Side-chain changes in a minibinder against a CENP-V/GFA domain protein

The target is a CENP-V/GFA domain-containing protein from Agaricomycetes, and the binder is an 83-residue minibinder. All structures and outcomes here are computed rather than measured, so real binding may differ.

Target sequence, possibly one domain of the protein: MSTQEQEPVITGGCFCGGARYEVRGKPVLSAYCHCTLCQRFNAAAFIHTIHFPASSFKWTTAEDNLQTYVVPTKPWKTRFRCKNCGVAVAGHNGRRDKRSIWGGQLDRETEGGRIKNWDIVKPSAHIFYETRMLDVNDGLSKWAGYEGDSERLG

Starting design: GKKEERRKLEKRAKELQEELQDLAKEEKGLQIRIAQLQEEIGAAPSKELKAQLAMAQFKLGEAMEEYGKAAKEYAEVAKKLAQ

Modelled complex:
Amino acid sequence: MSTQEQEPVITGGCFCGGARYEVRGKPVLSAYCHCTLCQRFNAAAFIHTIHFPASSFKWTTAEDNLQTYVVPTKPWKTRFRCKNCGVAVAGHNGRRDKRSIWGGQLDRETEGGRIKNWDIVKPSAHIFYETRMLDVNDGLSKWAGYEGDSERLG
Amino acid sequence: GKKEERRKLEKRAKELQEELQDLAKEEKGLQIRIAQLQEEIGAAPSKELKAQLAMAQFKLGEAMEEYGKAAKEYAEVAKKLAQ
């Protein structure tokens, strides 16, 4: 059944504003990812990754301000970063035609406030949890790979 | 030219090897999840668990089909590289 809903527009971007985007609709995945690619690319213990169908995403700033990087060990994966501030802003999975964004870069209701439309984008699980840098006791399920598609660890 | 075509084939072969490894890991993960769900259903059946099992089984079938396609293409590329 095809669903045509009026969804809030979710917006976000890099630190300087030079690379910004919007997404529409419901994410196909929202999770805390502990994989080593996420750790290295974002210099973080884990990251809130949110996946949308690629057709739901568009850049709202000029694309010539983007640096692209194809992941050598997974050549269907592309990472984008802002040329001005250097911040990672999005990823793309060409095999699954999905765009990833990071929850910490989404626009907030007010400065210091909570992220707009949090109920739409909040994570449901920890994924790729075996390479975690710390145990997280937050009540969310833990998975060796993607949620529902791999061994459940907790 | 001939050098350029060989370089494209070598790059494609490497891409297919990485894809095959990734699909094999996905298949293994789904098989483990299916076994976990079957155990849980055996202990306490539920509509939700049965739906999760059906979805995992469907996804395993898709991963196996994609593996087969990639493996077939890899064999064709490897054959051309041997010429």

The starting design lays its first helix across several target loops. At one end, binder E15, E18 and E19 rest against target P75, W76 and R95, respectively. In the middle, binder D22 and E26 form salt bridges with a basic patch of target K74, R95 and R96. Farther along, binder L30, I32, R33 and Q36 meet target W143 and the loop from D149 to R152. From the second helix, binder K59 pairs with target D149. This design is the first running best.

Trial 1. E18D shortens a residue resting on target W76, and E26F replaces an acid paired with target R96. Binding-wise, the variant is predicted to be greatly impaired, and it has no reliable placement on the target. Losing the salt bridge is a plausible cause, though the shorter reach at 18 may contribute.

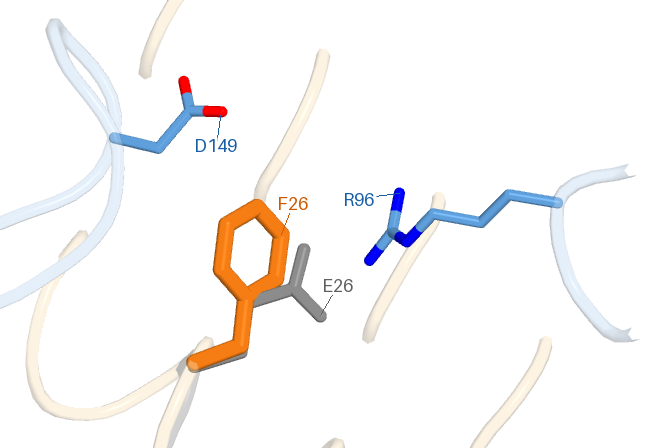
E26F laid onto the earlier pose, with the old side chain gray, the new one orange, and target R96 and D149 blue. Dashes in these pictures mark polar contacts in a single prediction; the text follows the consensus of the predictions, so the two can differ.

Trial 2. L30P changes a residue touching target D149, and R33Y one lying against target W143, S150 and R152. Modelled with the target, the variant seems a far weaker binder, and its position is uncertain. Proline lacks the backbone NH needed for helical hydrogen bonding, so it may distort the helix whatever the tyrosine does.

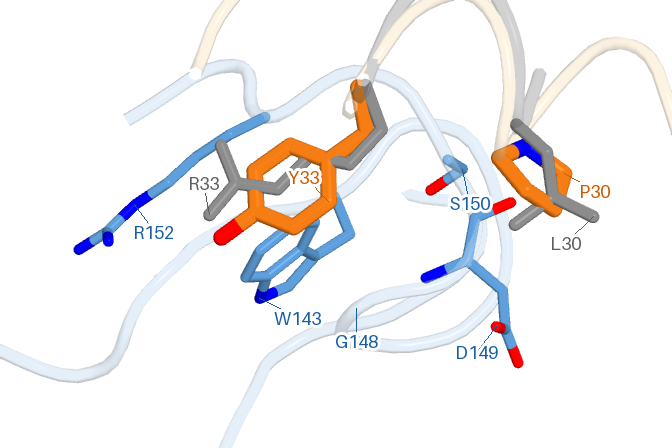
R33Y and L30P beside target W143, G148, D149, S150 and R152.

Trial 3. R33P alone replaces that same arginine, whose contacts with target W143, S150 and R152 bring it near the like charge of R152. Interaction is expected to be strongly disfavored, and no dependable complex emerges. Any relief from repulsion is probably outweighed by lost packing and a proline in mid-helix.

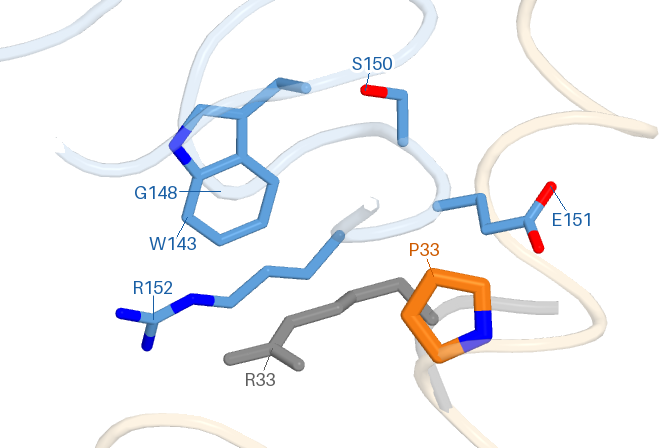
R33P laid onto the earlier pose, near target W143, S150 and R152.

Trial 4. E15L puts a hydrophobic side chain where glutamate touches target P75. The predicted effect on binding is about nil, and the change is not kept. Leucine touches the same proline, suggesting that this contact needs neither a charge nor extra hydrophobicity.

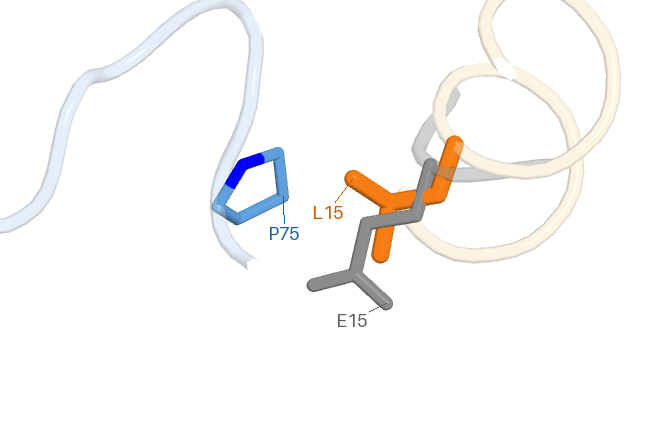
E15L beside target P75.

Trial 5. E26W replaces the partner of target R96, while Q36V replaces a glutamine that rests on target E151 and hydrogen-bonds to the backbone of target R152. Computed binding is severely impaired, with no clear docking arrangement. Tryptophan cannot make the salt bridge, nor valine the side-chain hydrogen bond, so either loss could be responsible.

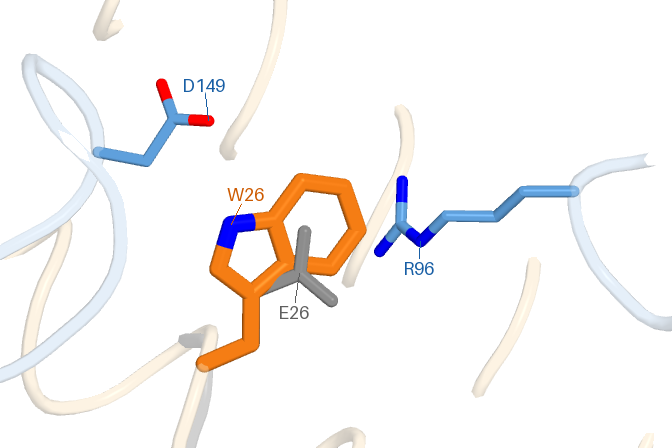
E26W laid onto the earlier pose, near target R96 and D149.

Trial 6. D22H changes an aspartate that bridges target K74 and R95 and touches W76, and Q36N shortens the residue reaching the backbone of target R152. The modelled variant appears a much weaker binder and cannot be placed with confidence. Histidine gives up the negative charge, and asparagine may hold its amide too far from the target backbone.

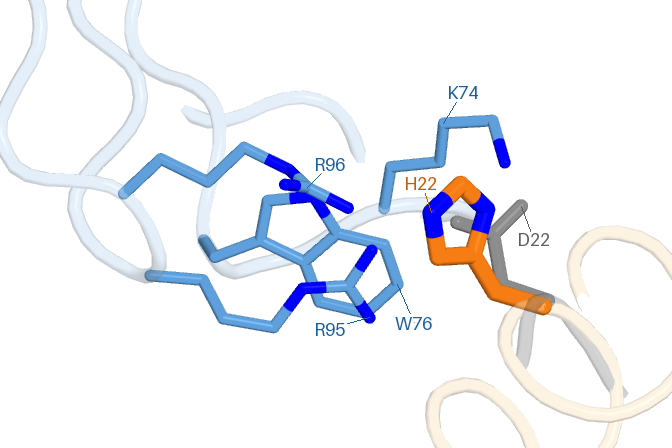
D22H laid onto the earlier pose, among target K74, W76, R95 and R96.

Trial 7. D22Q puts an amide in place of the acid facing target K74 and R95, and R33Y changes the arginine against target W143, S150 and R152. The interaction is predicted to be heavily disfavored, leaving the new contacts unknown. Neutralizing position 22 may be costly, but the tyrosine's share cannot be separated out.

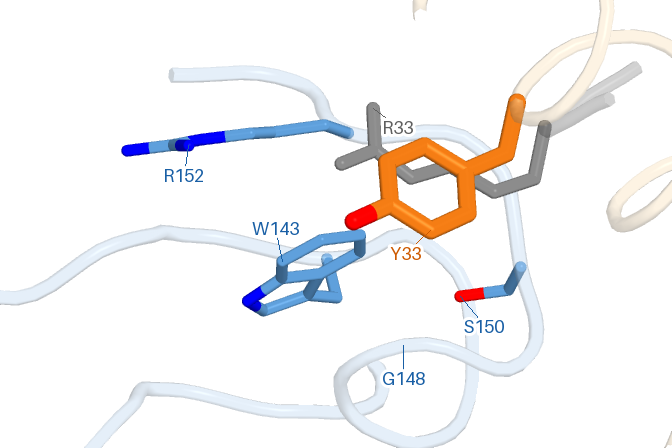
R33Y beside target W143, G148, S150 and R152.

Trial 8. E19L changes a residue lying on target R95, and Q36H the glutamine at target E151 and R152. The computed effect on binding is very unfavorable, and no trustworthy complex results. A rigid histidine ring may miss glutamine's hydrogen bond, although this pair cannot show what either change does alone.

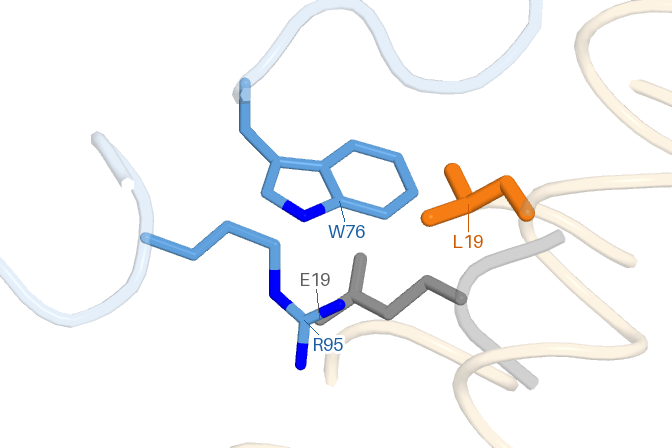
E19L beside target W76 and R95.

Trial 9. Q36K by itself replaces the glutamine that touches target E151 and bonds to the backbone of target R152. Binding is predicted to be badly impaired, and the binder's placement is unresolved. A positive charge near target E151 might look attractive, but the site seems to depend on glutamine's particular length and hydrogen-bonding geometry.

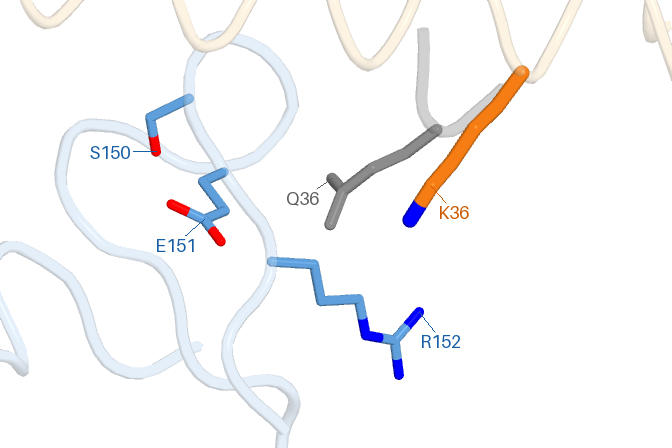
Q36K beside target S150, E151 and R152.

Trial 10. E19H and D22Y replace two acids, the first touching target R95 and the second bridging target K74 and R95. In the model, the variant seems a far poorer binder, with no well-defined position. Trading two negative charges for rings probably suits this basic patch poorly, and tyrosine may also crowd it.

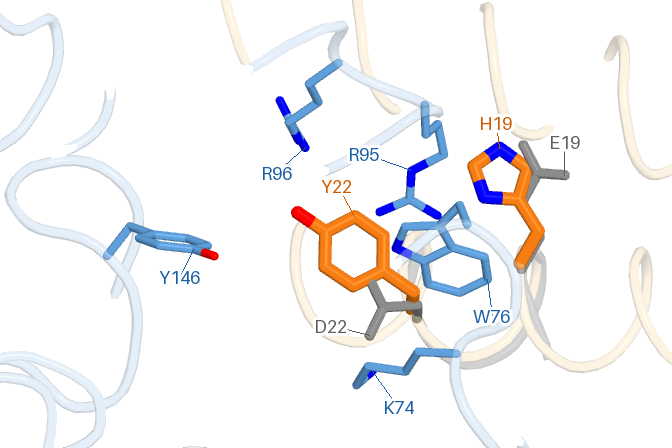
D22Y and E19H laid onto the earlier pose, near target K74, W76, R95, R96 and Y146.

Trial 11. G29W enlarges a glycine that only grazes target D149, S150 and E151, and L30R replaces the leucine on target D149. Interaction is expected to be sharply disfavored, and the contacts cannot be read reliably. Arginine could in principle pair with target D149, but there may be no room for tryptophan where the helix passes this loop.

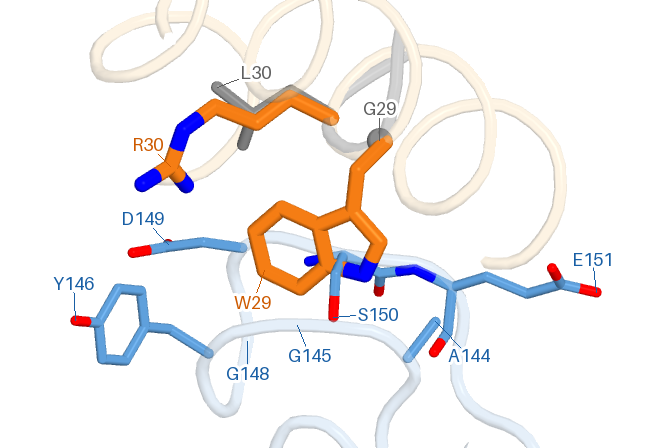
G29W and L30R laid onto the earlier pose, near target Y146, G148, D149, S150 and E151.

Trial 12. D22S replaces the acid paired with target K74 and R95, and I32V trims a residue against target E151. The predicted effect is strongly unfavorable, with no convincing fit to the target. Valine is the milder substitution, so the missing charge at 22 is the likelier cause.

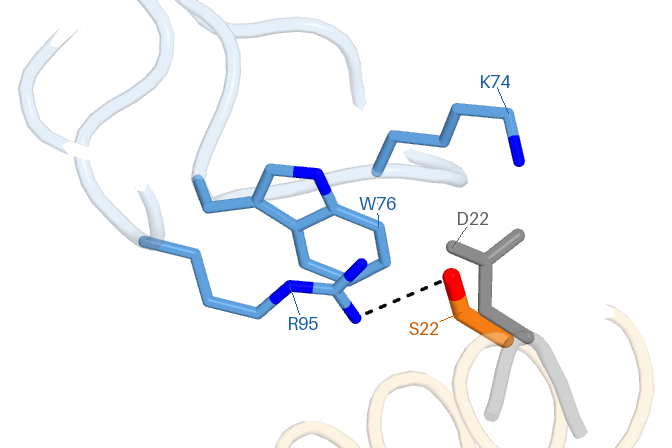
D22S beside target K74, W76 and R95.

Trial 13. D22E lengthens the acid that meets target K74, W76 and R95, and L23I changes a residue with no consistent target contact. Binding-wise, the variant is predicted to be greatly improved, and it becomes the running best. Binder E22 keeps target K74 and W76 but gives up the bridge to R95, which binder I23 just brushes. Elsewhere, binder E26 gains a salt bridge to target R95, binder E18 reaches target T73, and binder Q36 settles against target R152. The longer acid may let the whole helix seat better, though isoleucine could share the credit.

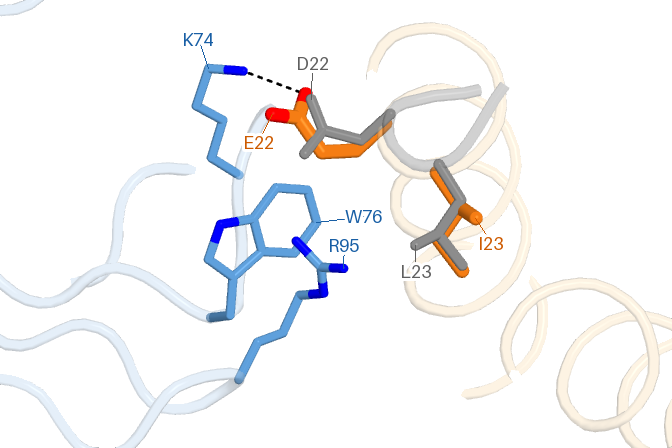
D22E and L23I beside target K74, W76 and R95.

Trial 14. E66A replaces a second-helix glutamate that, in the running best, forms a salt bridge with target R95. Modelled in complex, the variant seems a much weaker binder and has no assured placement. This single change suggests that the acid supplied by the second helix is an important support for the interface.

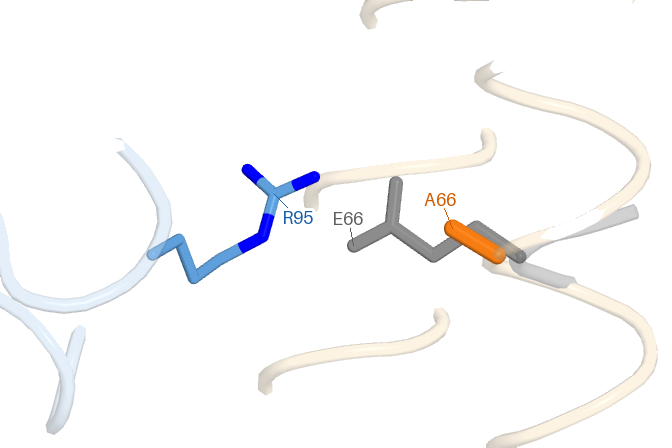
E66A laid onto the earlier pose, near target R95.

Trial 15. E18N shortens and neutralizes a residue that now lies on target T73 and P75. The interaction is expected to be disfavored, so the change is dropped. Asparagine keeps target T73 but loses P75, and binder Q36 loses its packing against target R152. A short polar side chain probably offers too little carbon surface to cover the proline.

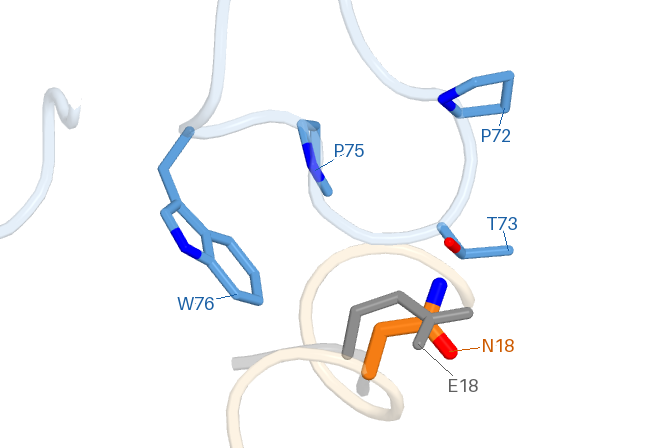
E18N beside target P72, T73, P75 and W76.

Trial 16. E19I replaces a glutamate that now only skims target W76. The computed effect on binding is favorable, and the change joins the running best. Isoleucine sits against the tryptophan, and binder L30 gains a backbone-to-backbone hydrogen bond with target D149. A hydrophobic side chain likely suits the indole ring better than a carboxylate does.

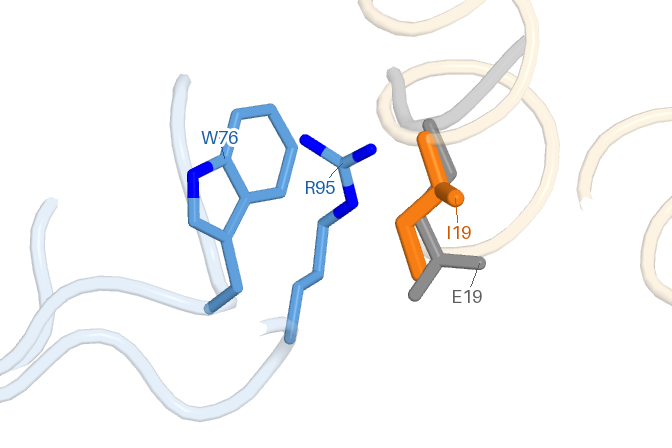
E19I beside target W76 and R95.

Trial 17. I23E puts an acid at a position in faint contact with target R95, and Q36L replaces the glutamine at target E151 and R152. Predicted binding is severely impaired, and the complex is ill defined. Leucine's side chain cannot hydrogen-bond to the target backbone, which fits the other results at 36, though the new acid may also matter.

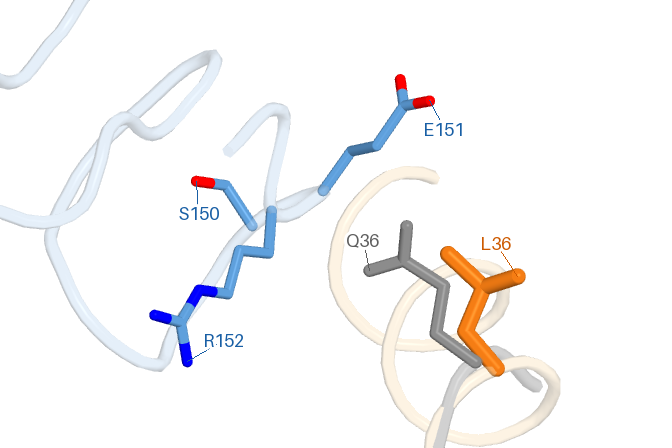
Q36L laid onto the earlier pose, near target S150, E151 and R152.

Trial 18. I19Q makes the residue on target W76 polar, and E66D shortens an acid that now bridges target R95 and R96. The modelled variant seems a far weaker binder, and neither change is kept. Binder Q19 still touches target W76, but binder D66 pairs only with target R95. Binder E18 also loses target P75, and binder L30 its hydrogen bond to target D149. Shorter reach at 66 and a less hydrophobic contact at 19 may both loosen the fit.

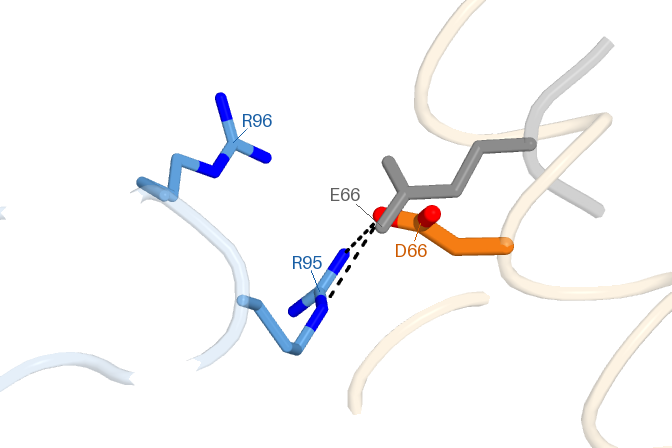
E66D beside target R95 and R96.

Trial 19. E18L replaces the glutamate on target T73 and P75, and I19L moves the branch point of the residue on target W76. Interaction is predicted to be favored, and both changes enter the running best. Binder L18 keeps target T73 and P75, while binder L19 touches target R95 as well as W76. Better nonpolar packing is a likely reason, though neither leucine can be credited alone. The result also points to Q36H as the more probable problem in trial 8.

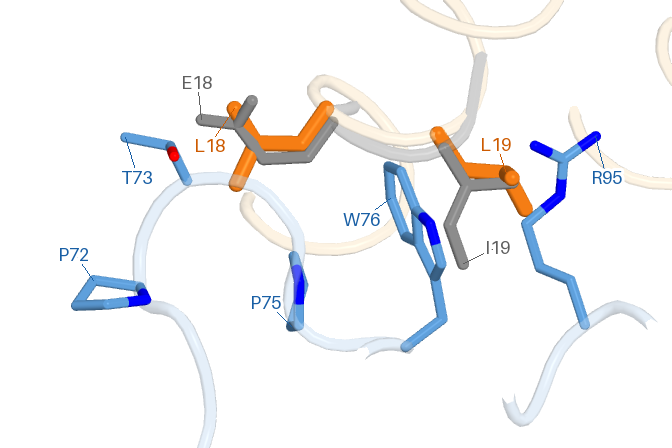
E18L and I19L beside target P72, T73, P75, W76 and R95.

The best design overall comes from trial 19. It differs from the start by E18L, E19L, D22E and L23I, and is predicted to bind far better.

Final design: GKKEERRKLEKRAKELQLLLQEIAKEEKGLQIRIAQLQEEIGAAPSKELKAQLAMAQFKLGEAMEEYGKAAKEYAEVAKKLAQ

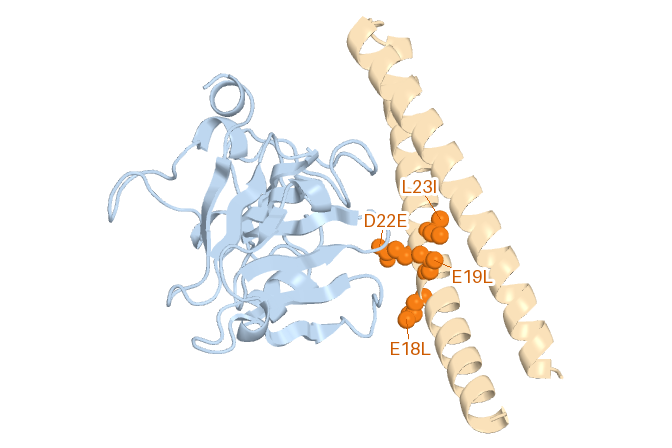
The whole final complex, with the target pale blue, the binder pale orange, and the side chains that differ from the start as orange spheres.

Against this target, the predictions favor a helix with nonpolar contacts at one end, acids in the middle and a specific hydrogen bond at the other end. Binder positions 18 and 19 do best with aliphatic side chains over target T73, P75 and W76: leucine at 18, and leucine or isoleucine at 19. Position 15 accepts glutamate or leucine about equally.

The target's basic patch of K74, R95 and R96 is best met by glutamates at binder positions 22, 26 and 66, with isoleucine alongside at 23. The evidence is most direct at 66, since the others change only in pairs.

At the target loop from D149 to R152, the predictions favor keeping binder Q36 and its hydrogen bond to the backbone. The best design also retains binder G29, L30, I32, R33 and K59 there, although their individual roles are less certain. The changes to avoid are proline in the contact helix, any of the tested replacements for Q36, a short polar residue at 18 and loss of the central acids, and probably also added bulk at 29 or a shorter acid at 66.